# Designing a minibinder against small ubiquitin-related modifier

The target was small ubiquitin-related modifier from Pentapetalae.

Target sequence: MSGVDQGDTKPTDPAGGGHISLKVKGQDGNEVIFRIKRSTQLKKLMNAYCERQSVDFNSIAFLFDGRRLRGEQTPDELEMEEGDEIDAMLHQTGGTFT

Starting binder: SREYAELRRMTEDLKAAAREVREDPSAYREQAERARRLMAGSAFGGDVDRLLRAAGSAEEFLAAVHEIRKLFQKRMVQILLAWLQ

This is the structural model for those sequences.
Amino acid sequence: MSGVDQGDTKPTDPAGGGHISLKVKGQDGNEVIFRIKRSTQLKKLMNAYCERQSVDFNSIAFLFDGRRLRGEQTPDELEMEEGDEIDAMLHQTGGTFT
Amino acid sequence: SREYAELRRMTEDLKAAAREVREDPSAYREQAERARRLMAGSAFGGDVDRLLRAAGSAEEFLAAVHEIRKLFQKRMVQILLAWLQ
Repeated sequence: MSGVDQGDTKPTDPAGGGHISLKVKGQDGNEVIFRIKRSTQLKKLMNAYCERQSVDFNSIAFLFDGRRLRGEQTPDELEMEEGDEIDAMLHQTGGTFT
Repeated sequence: SREYAELRRMTEDLKAAAREVREDPSAYREQAERARRLMAGSAFGGDVDRLLRAAGSAEEFLAAVHEIRKLFQKRMVQILLAWLQ
């Protein structure tokens, strides 16, 4: 079972708010796919990735659209779409983001 | 890096074009032509031209924009990694 399962929506939930699949690509070329709601803070994805890779959260920088992601951001805020890719880089490598 | 900053700017331009087309799907040809012209001088001018020219609907335009952003992201990552070589 994937680690980012949001569970079933109840019949009384408002319509809208979808899930999207995001690929997180490591520097070694491996990919991990997460499915999250567009309103979920990306820290959930970041934490899950770091746990899966057995690395410290502060050792990884996540890049999207040429910018470093912050955990407080959401897919909606960043206009992410189904199949978008996030690059995970060692903090030393990613520290040169402008 | 001048190339990195240019890729980020072009990424934002494509996102803005996508927003315009989501609000007005009939604008996709105009937005495609505009993006092709603005990016013609870049290293990706050929890819931008090919992918946006092939789009025959607003939906295809939005998909093409998504693919082009992936190319830009891949190049930006390559630039960062090359600084460590």

Every structure and every shift in binding described here came from a computer model judging predicted interfaces, and none was measured.

## 1. Positions 69 and 80

Let's begin in the binder's fourth helix, with arginine 69 to tyrosine and leucine 80 to alanine. This design was predicted to bind far worse than the starting one, and the model could not place it reliably. Arg69 had formed a salt bridge with target Asp65, while Leu80 had rested against target Met89 and Phe97. A charge and a hydrophobic contact went together, so either could have mattered.

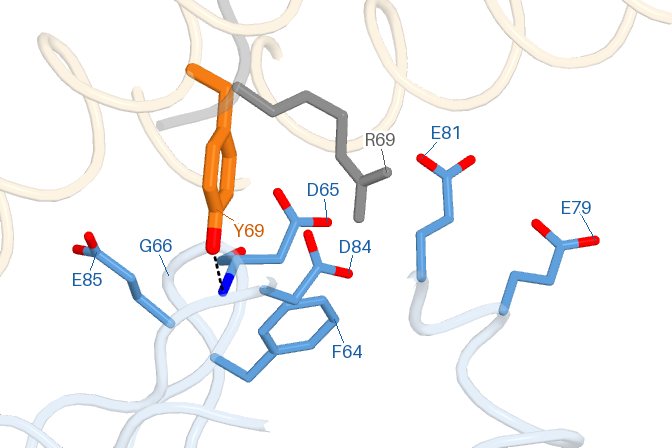
Arginine 69 to tyrosine near target Asp65 and Glu79, with the old side chain gray, the new one orange and target residues blue. These views use one predicted model apiece and draw its polar contacts as dashes; the text follows the consensus of the predictions, so the two can differ.

## 2. Positions 19 and 76

Arginine 19 to histidine, with methionine 76 to asparagine, also underperformed badly in silico, leaving the binding geometry uncertain. In the first helix, Arg19 had paired with target Glu79; in the fourth, Met76 had covered target Gly66. Histidine is mostly neutral and asparagine short and polar, so plausibly neither could fill its predecessor's role.

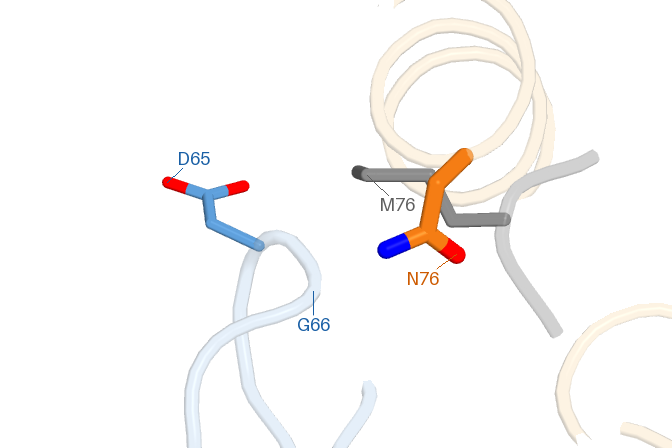
Methionine 76 to asparagine beside target Asp65 and Gly66.

## 3. Position 73

Glutamine 73 to arginine, in the fourth helix, was inferior by the score. Gln73 had hydrogen-bonded to target Asp87 and the backbone of target Asp65. Arginine only grazed target Asp65 and Glu85, and binder His66 lost its hydrogen bond to target Asp84. Nearby acids, apparently, were no guarantee of a salt bridge.

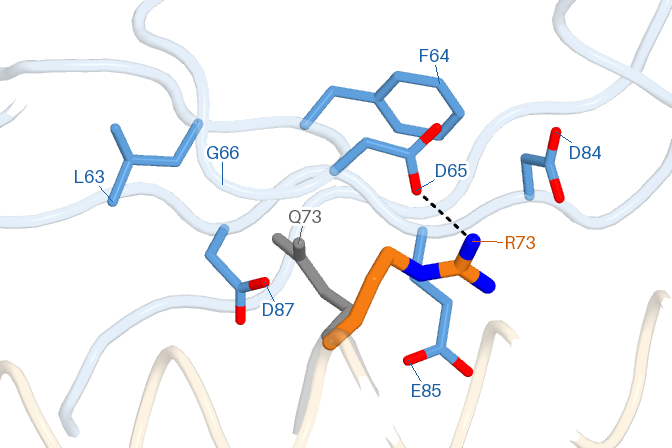
Glutamine 73 to arginine among target Asp65, Glu85 and Asp87.

## 4. Position 4

Changing tyrosine 4 to glutamine was computed to be highly unfavorable, and no dependable complex emerged. Near the start of the first helix, Tyr4 had lain against target Gly66 and hydrogen-bonded to its backbone. Glutamine can hydrogen-bond too, which suggests that the ring's shape and reach mattered.

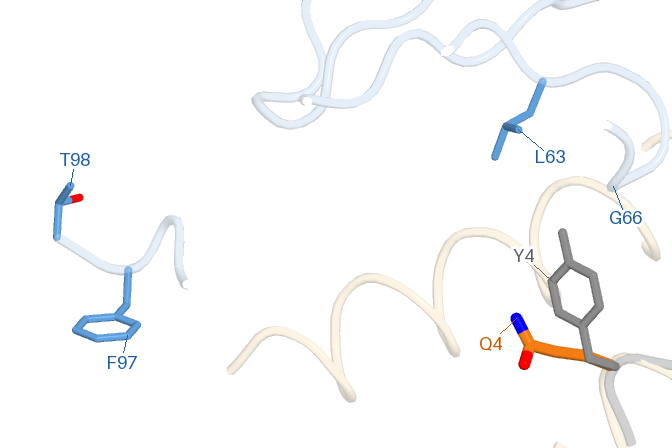
Tyrosine 4 to glutamine near target Gly66 and Phe97.

## 5. Positions 5 and 77

Next came alanine 5 to glutamate and valine 77 to arginine. The pair outperformed the starting binder in silico, and both were carried into the working design.

Position 5 had no lasting target contact before or after. Val77, in the fourth helix, had simply leaned on target Asp87. Arginine made a salt bridge with that acid, lay along target Lys25 and Met89, and hydrogen-bonded to the backbone of target Gly26 and Gln27, despite Lys25's like charge. Binder Leu81 also reached target Gln27, while binder Gln73 traded its earlier hydrogen bonds for one to the side chain of target Asp65. The contacts pointed to Arg77, although the two changes were not separated.

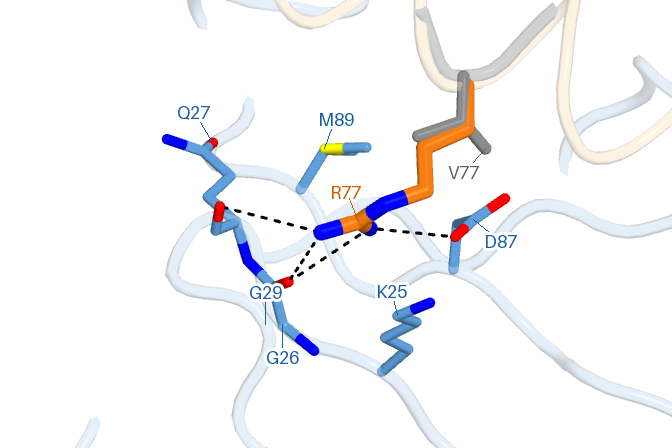
Valine 77 to arginine near target Lys25, Gly26, Gln27 and Asp87, with the old binder laid onto the new pose.

## 6. Positions 15 and 80

With lysine 15 to histidine and leucine 80 to proline, the binder was predicted to bind worse than the working design, and its pose shifted. In the first helix, His15 touched target Phe64 but replaced a salt bridge to target Asp65 with a hydrogen bond. Pro80 gave up leucine's contact with target Met89, and proline tends to disrupt helices. Either change could have been responsible.

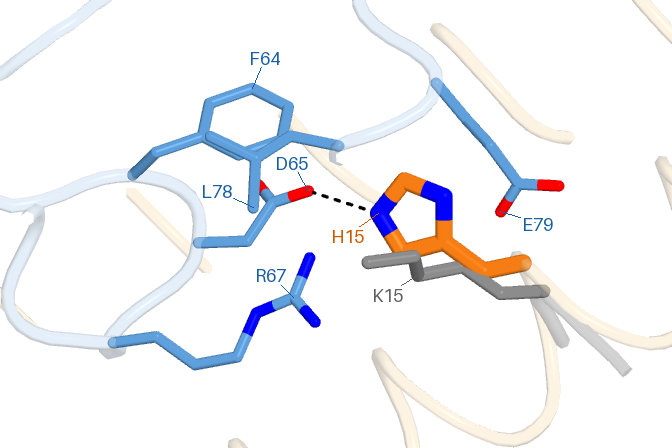
Lysine 15 to histidine near target Phe64, Asp65 and Glu79.

## 7. Position 4

Tyrosine 4 to arginine proved far inferior by the score. Tyrosine had been touching target Phe97 as well as Gly66, whereas arginine found no stable partner. Binder Arg8 also slipped off target Gly66. As with glutamine, a flexible polar chain seemed a poor substitute for the ring.

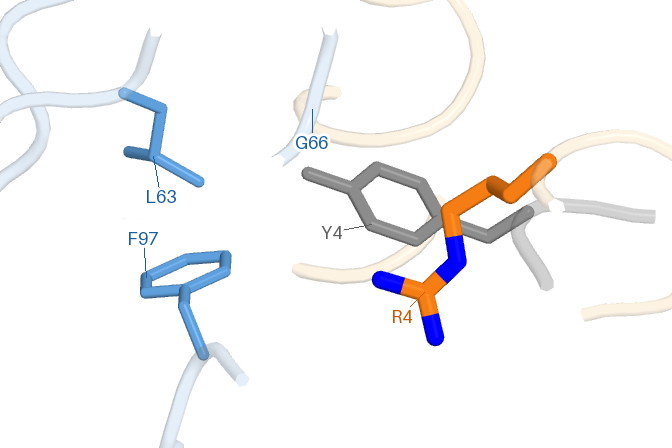
Tyrosine 4 to arginine near target Leu63, Gly66 and Phe97.

## 8. Positions 59 and 77

The design combining glutamate 59 to aspartate with arginine 77 to asparagine underperformed by a wide margin in silico. Neither acid at position 59, in the fourth helix, engaged the target steadily. Asn77 hydrogen-bonded to target Asp87, but lost the salt bridge and the contacts with target Lys25, Gly26, Gln27 and Met89. That shorter reach was the likelier cause.

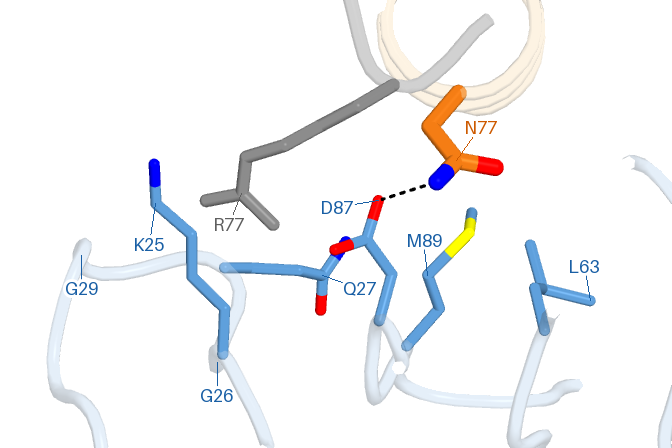
Arginine 77 to asparagine near target Lys25, Asp87 and Met89.

## 9. Positions 76 and 77

What about methionine 76 to alanine, together with arginine 77 to lysine? This design was predicted to bind much worse, with no trustworthy pose. Alanine removed most of a side chain that had covered target Asp65 and Gly66. Lysine kept the charge but lacked arginine's broad hydrogen-bonding head. We couldn't tell which cost more.

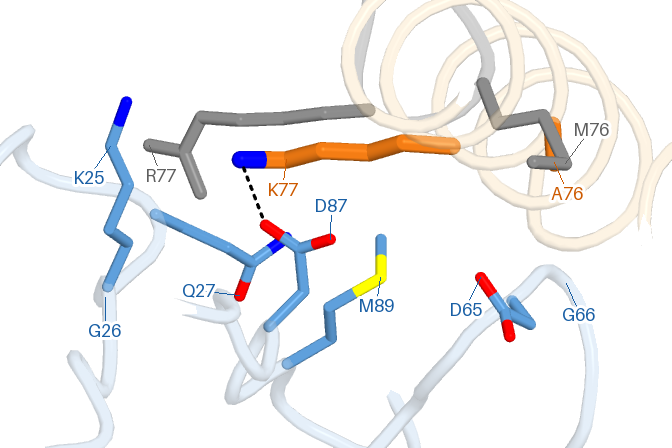
Arginine 77 to lysine and methionine 76 to alanine near target Asp65, Gly66 and Asp87.

## 10. Position 66

Histidine 66 to asparagine, in the fourth helix, was computed to be roughly neutral and was not kept. Asparagine still touched target Glu81 but dropped the hydrogen bond to target Asp84. Binder Gln73 picked up a bond to that same acid, perhaps compensating.

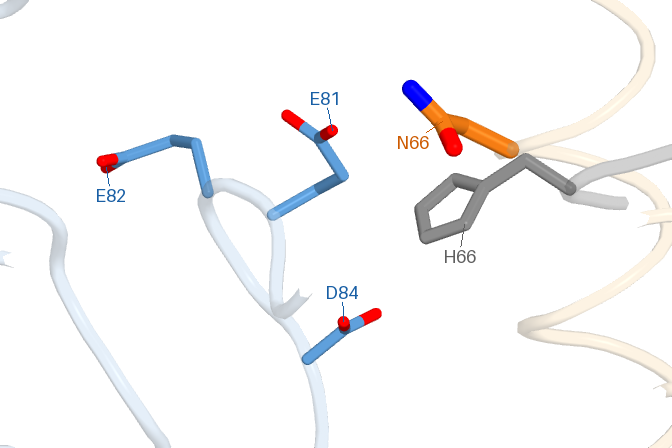
Histidine 66 to asparagine beside target Glu81 and Asp84.

## 11. Position 69

On its own, arginine 69 to tryptophan was strongly unfavorable in the computation, and the binder could not be positioned with confidence. A bulky, neutral ring had replaced the salt bridge to target Asp65. Taken with the earlier tyrosine, this suggested that the acidic patch wanted a positive partner.

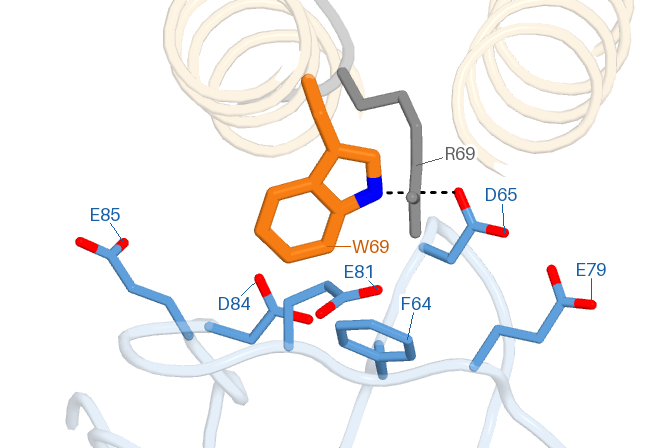
Arginine 69 to tryptophan among target Asp65, Glu79 and Asp84.

## 12. Positions 4 and 77

Tyrosine 4 to arginine returned alongside arginine 77 to leucine, and the design was far inferior by the score, its pose unresolved. Leucine could not supply Arg77's salt bridge to target Asp87 or its backbone hydrogen bonds. But Arg4 alone had already been very costly, so we learned little about leucine.

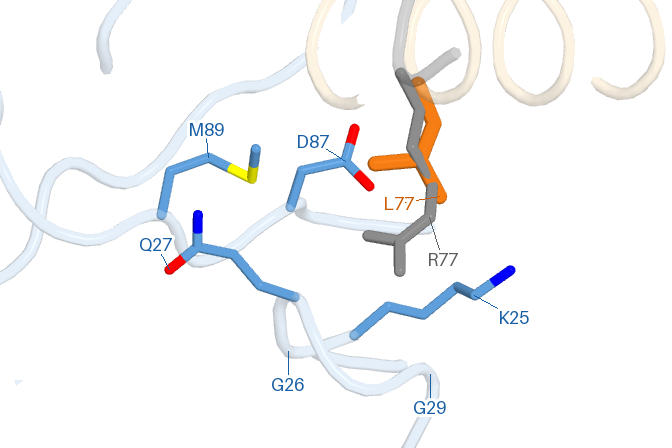
Arginine 77 to leucine near target Lys25, Asp87 and Met89.

## 13. Position 84

At the end of the fourth helix, leucine 84 to glutamine performed about equally in silico, and the working design stayed as it was. Leucine had touched target Gln27 and Thr93; glutamine let go of Gln27 but added a hydrogen bond to Thr93. This polar edge seemed to accept either chemistry.

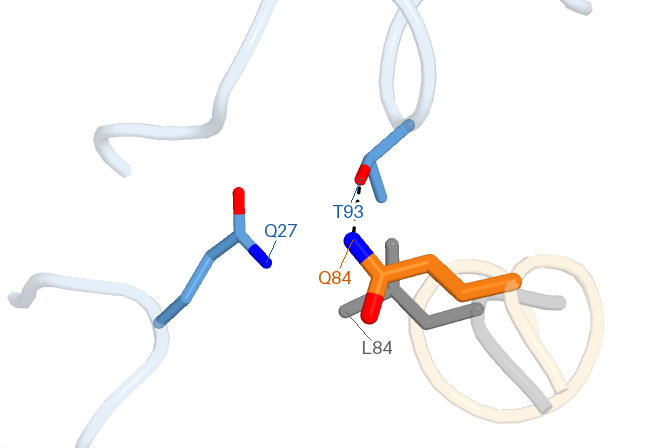
Leucine 84 to glutamine beside target Gln27 and Thr93.

## 14. Position 73

Now we come back to glutamine 73 to arginine. This time it was predicted to bind better, and it joined the working design.

Where glutamine had hydrogen-bonded to target Asp65, arginine formed salt bridges with both Asp65 and Asp84 and lay against target Phe64. Binder Arg69 gained hydrogen bonds to the backbone of target Leu78 and Glu79, though binder Arg22 lost its salt bridge to target Glu81.

Why the reversal from design 3? The binder now carried Glu5 and Arg77. With Arg77 holding target Asp87, position 73 may have been better placed to reach the other acids.

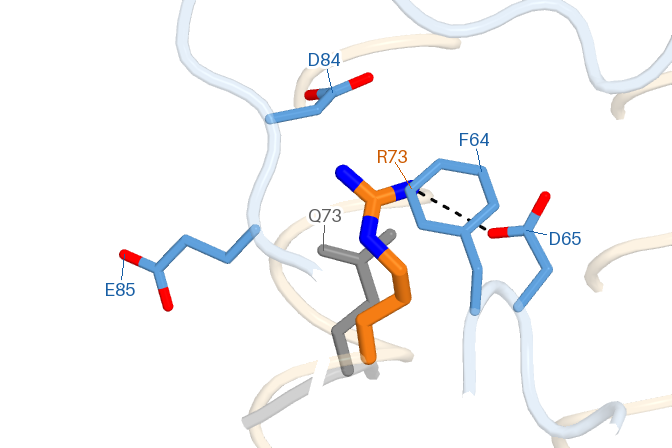
Glutamine 73 to arginine near target Phe64, Asp65 and Asp84.

## 15. Positions 19 and 73

Arginine 19 to phenylalanine, plus arginine 73 to lysine, badly underperformed the new working design in silico and gave no reliable placement. Phenylalanine could not keep the salt bridge to target Glu79, and lysine may have struggled to span target Asp65 and Asp84. Their effects could not be separated.

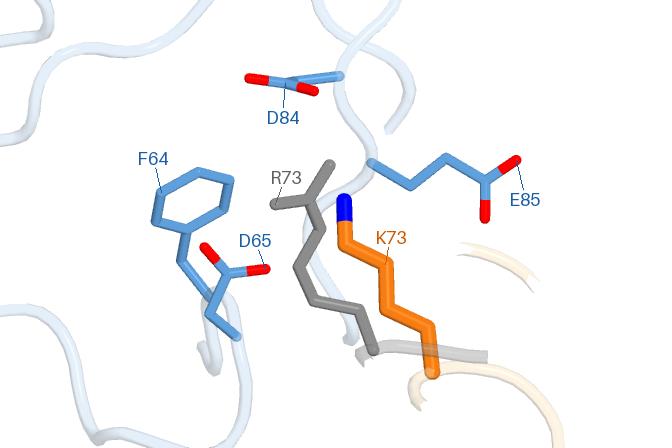
Arginine 73 to lysine near target Asp65 and Asp84.

## 16. Position 77

Arginine 77 to tyrosine was predicted to bind far worse. Notice what survived: tyrosine still touched target Lys25, Asp87 and Met89, and still hydrogen-bonded to the backbone of target Gly26. The salt bridge to Asp87 went, as did the contacts of binder Tyr4 and Arg8 with target Phe97. Filling the space without the charge appeared insufficient.

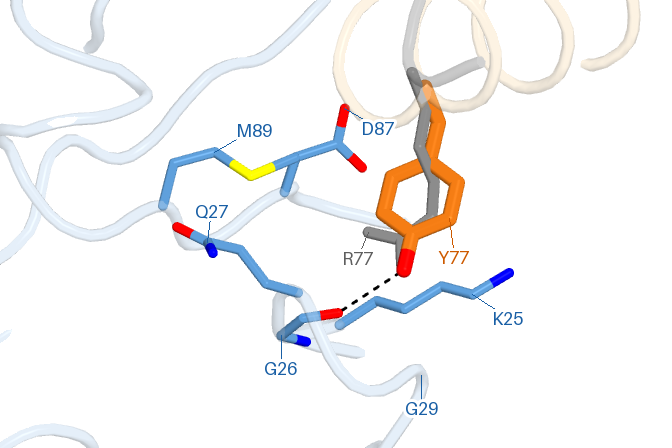
Arginine 77 to tyrosine near target Lys25, Gly26, Asp87 and Met89.

## 17. Position 73

For arginine 73 to isoleucine, the computed effect was very unfavorable. Isoleucine merely brushed the target, both salt bridges disappeared, and binder Arg69 lost its hydrogen bonds to the target backbone. A short hydrophobic branch seemed ill suited to this acidic cluster.

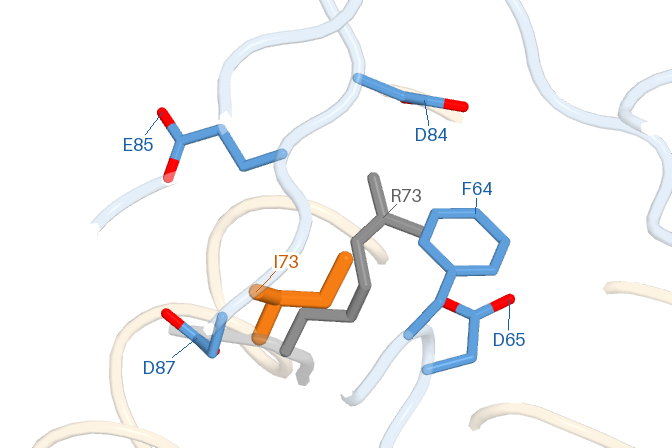
Arginine 73 to isoleucine near target Phe64, Asp65 and Asp84.

## 18. Position 12

Glutamate 12 to aspartate, in the first helix, was about level by the score and was not adopted. Both acids formed a salt bridge with target Arg67, so the shorter chain apparently sufficed.

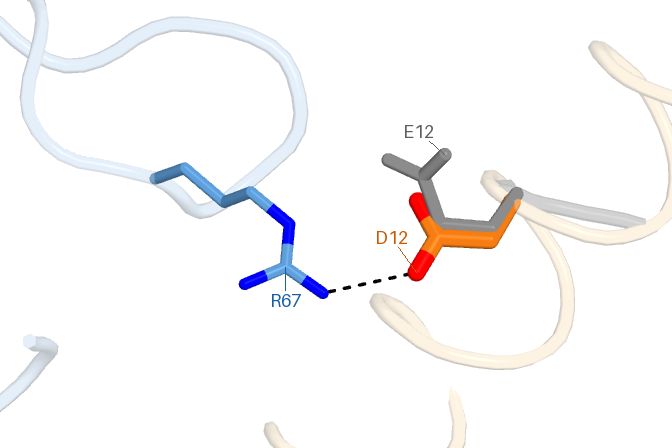
Glutamate 12 to aspartate beside target Arg67.

## What the target wants

The best overall was design 14, carrying alanine 5 to glutamate, glutamine 73 to arginine and valine 77 to arginine. It was predicted to bind far better than the starting binder, with a confidently modelled interface.

Final binder: SREYEELRRMTEDLKAAAREVREDPSAYREQAERARRLMAGSAFGGDVDRLLRAAGSAEEFLAAVHEIRKLFRKRMRQILLAWLQ

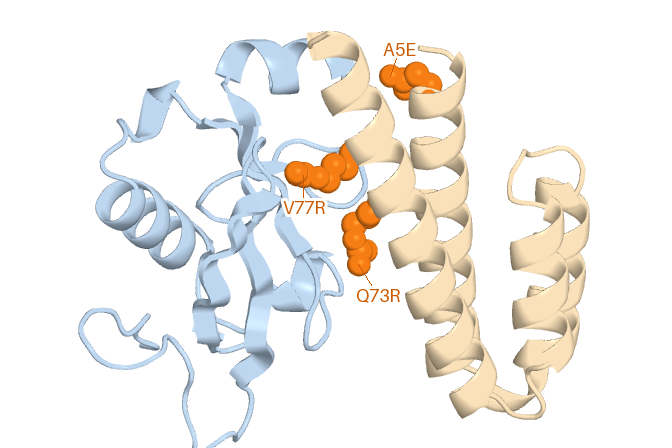
The final complex, with the target pale blue, the binder pale orange and side chains differing from the start as orange spheres.

The predictions favored long, positive side chains along the binder's fourth helix: Arg69 at target Asp65, Arg73 between target Asp65 and Asp84, and Arg77 at target Asp87. Arg73 helped only once Glu5 and Arg77 were present. In the first helix, they favored Tyr4 over target Gly66 and Phe97.

Binder Lys15 and Arg19 supplied further salt bridges, and Met76 and Leu80 hydrophobic contact, though these were only changed in pairs. There was latitude for aspartate at binder position 12, asparagine at 66 and glutamine at 84. The predictions argued against glutamine or arginine at position 4, and against trading the arginines at 69, 73 or 77 for aromatic or hydrophobic side chains.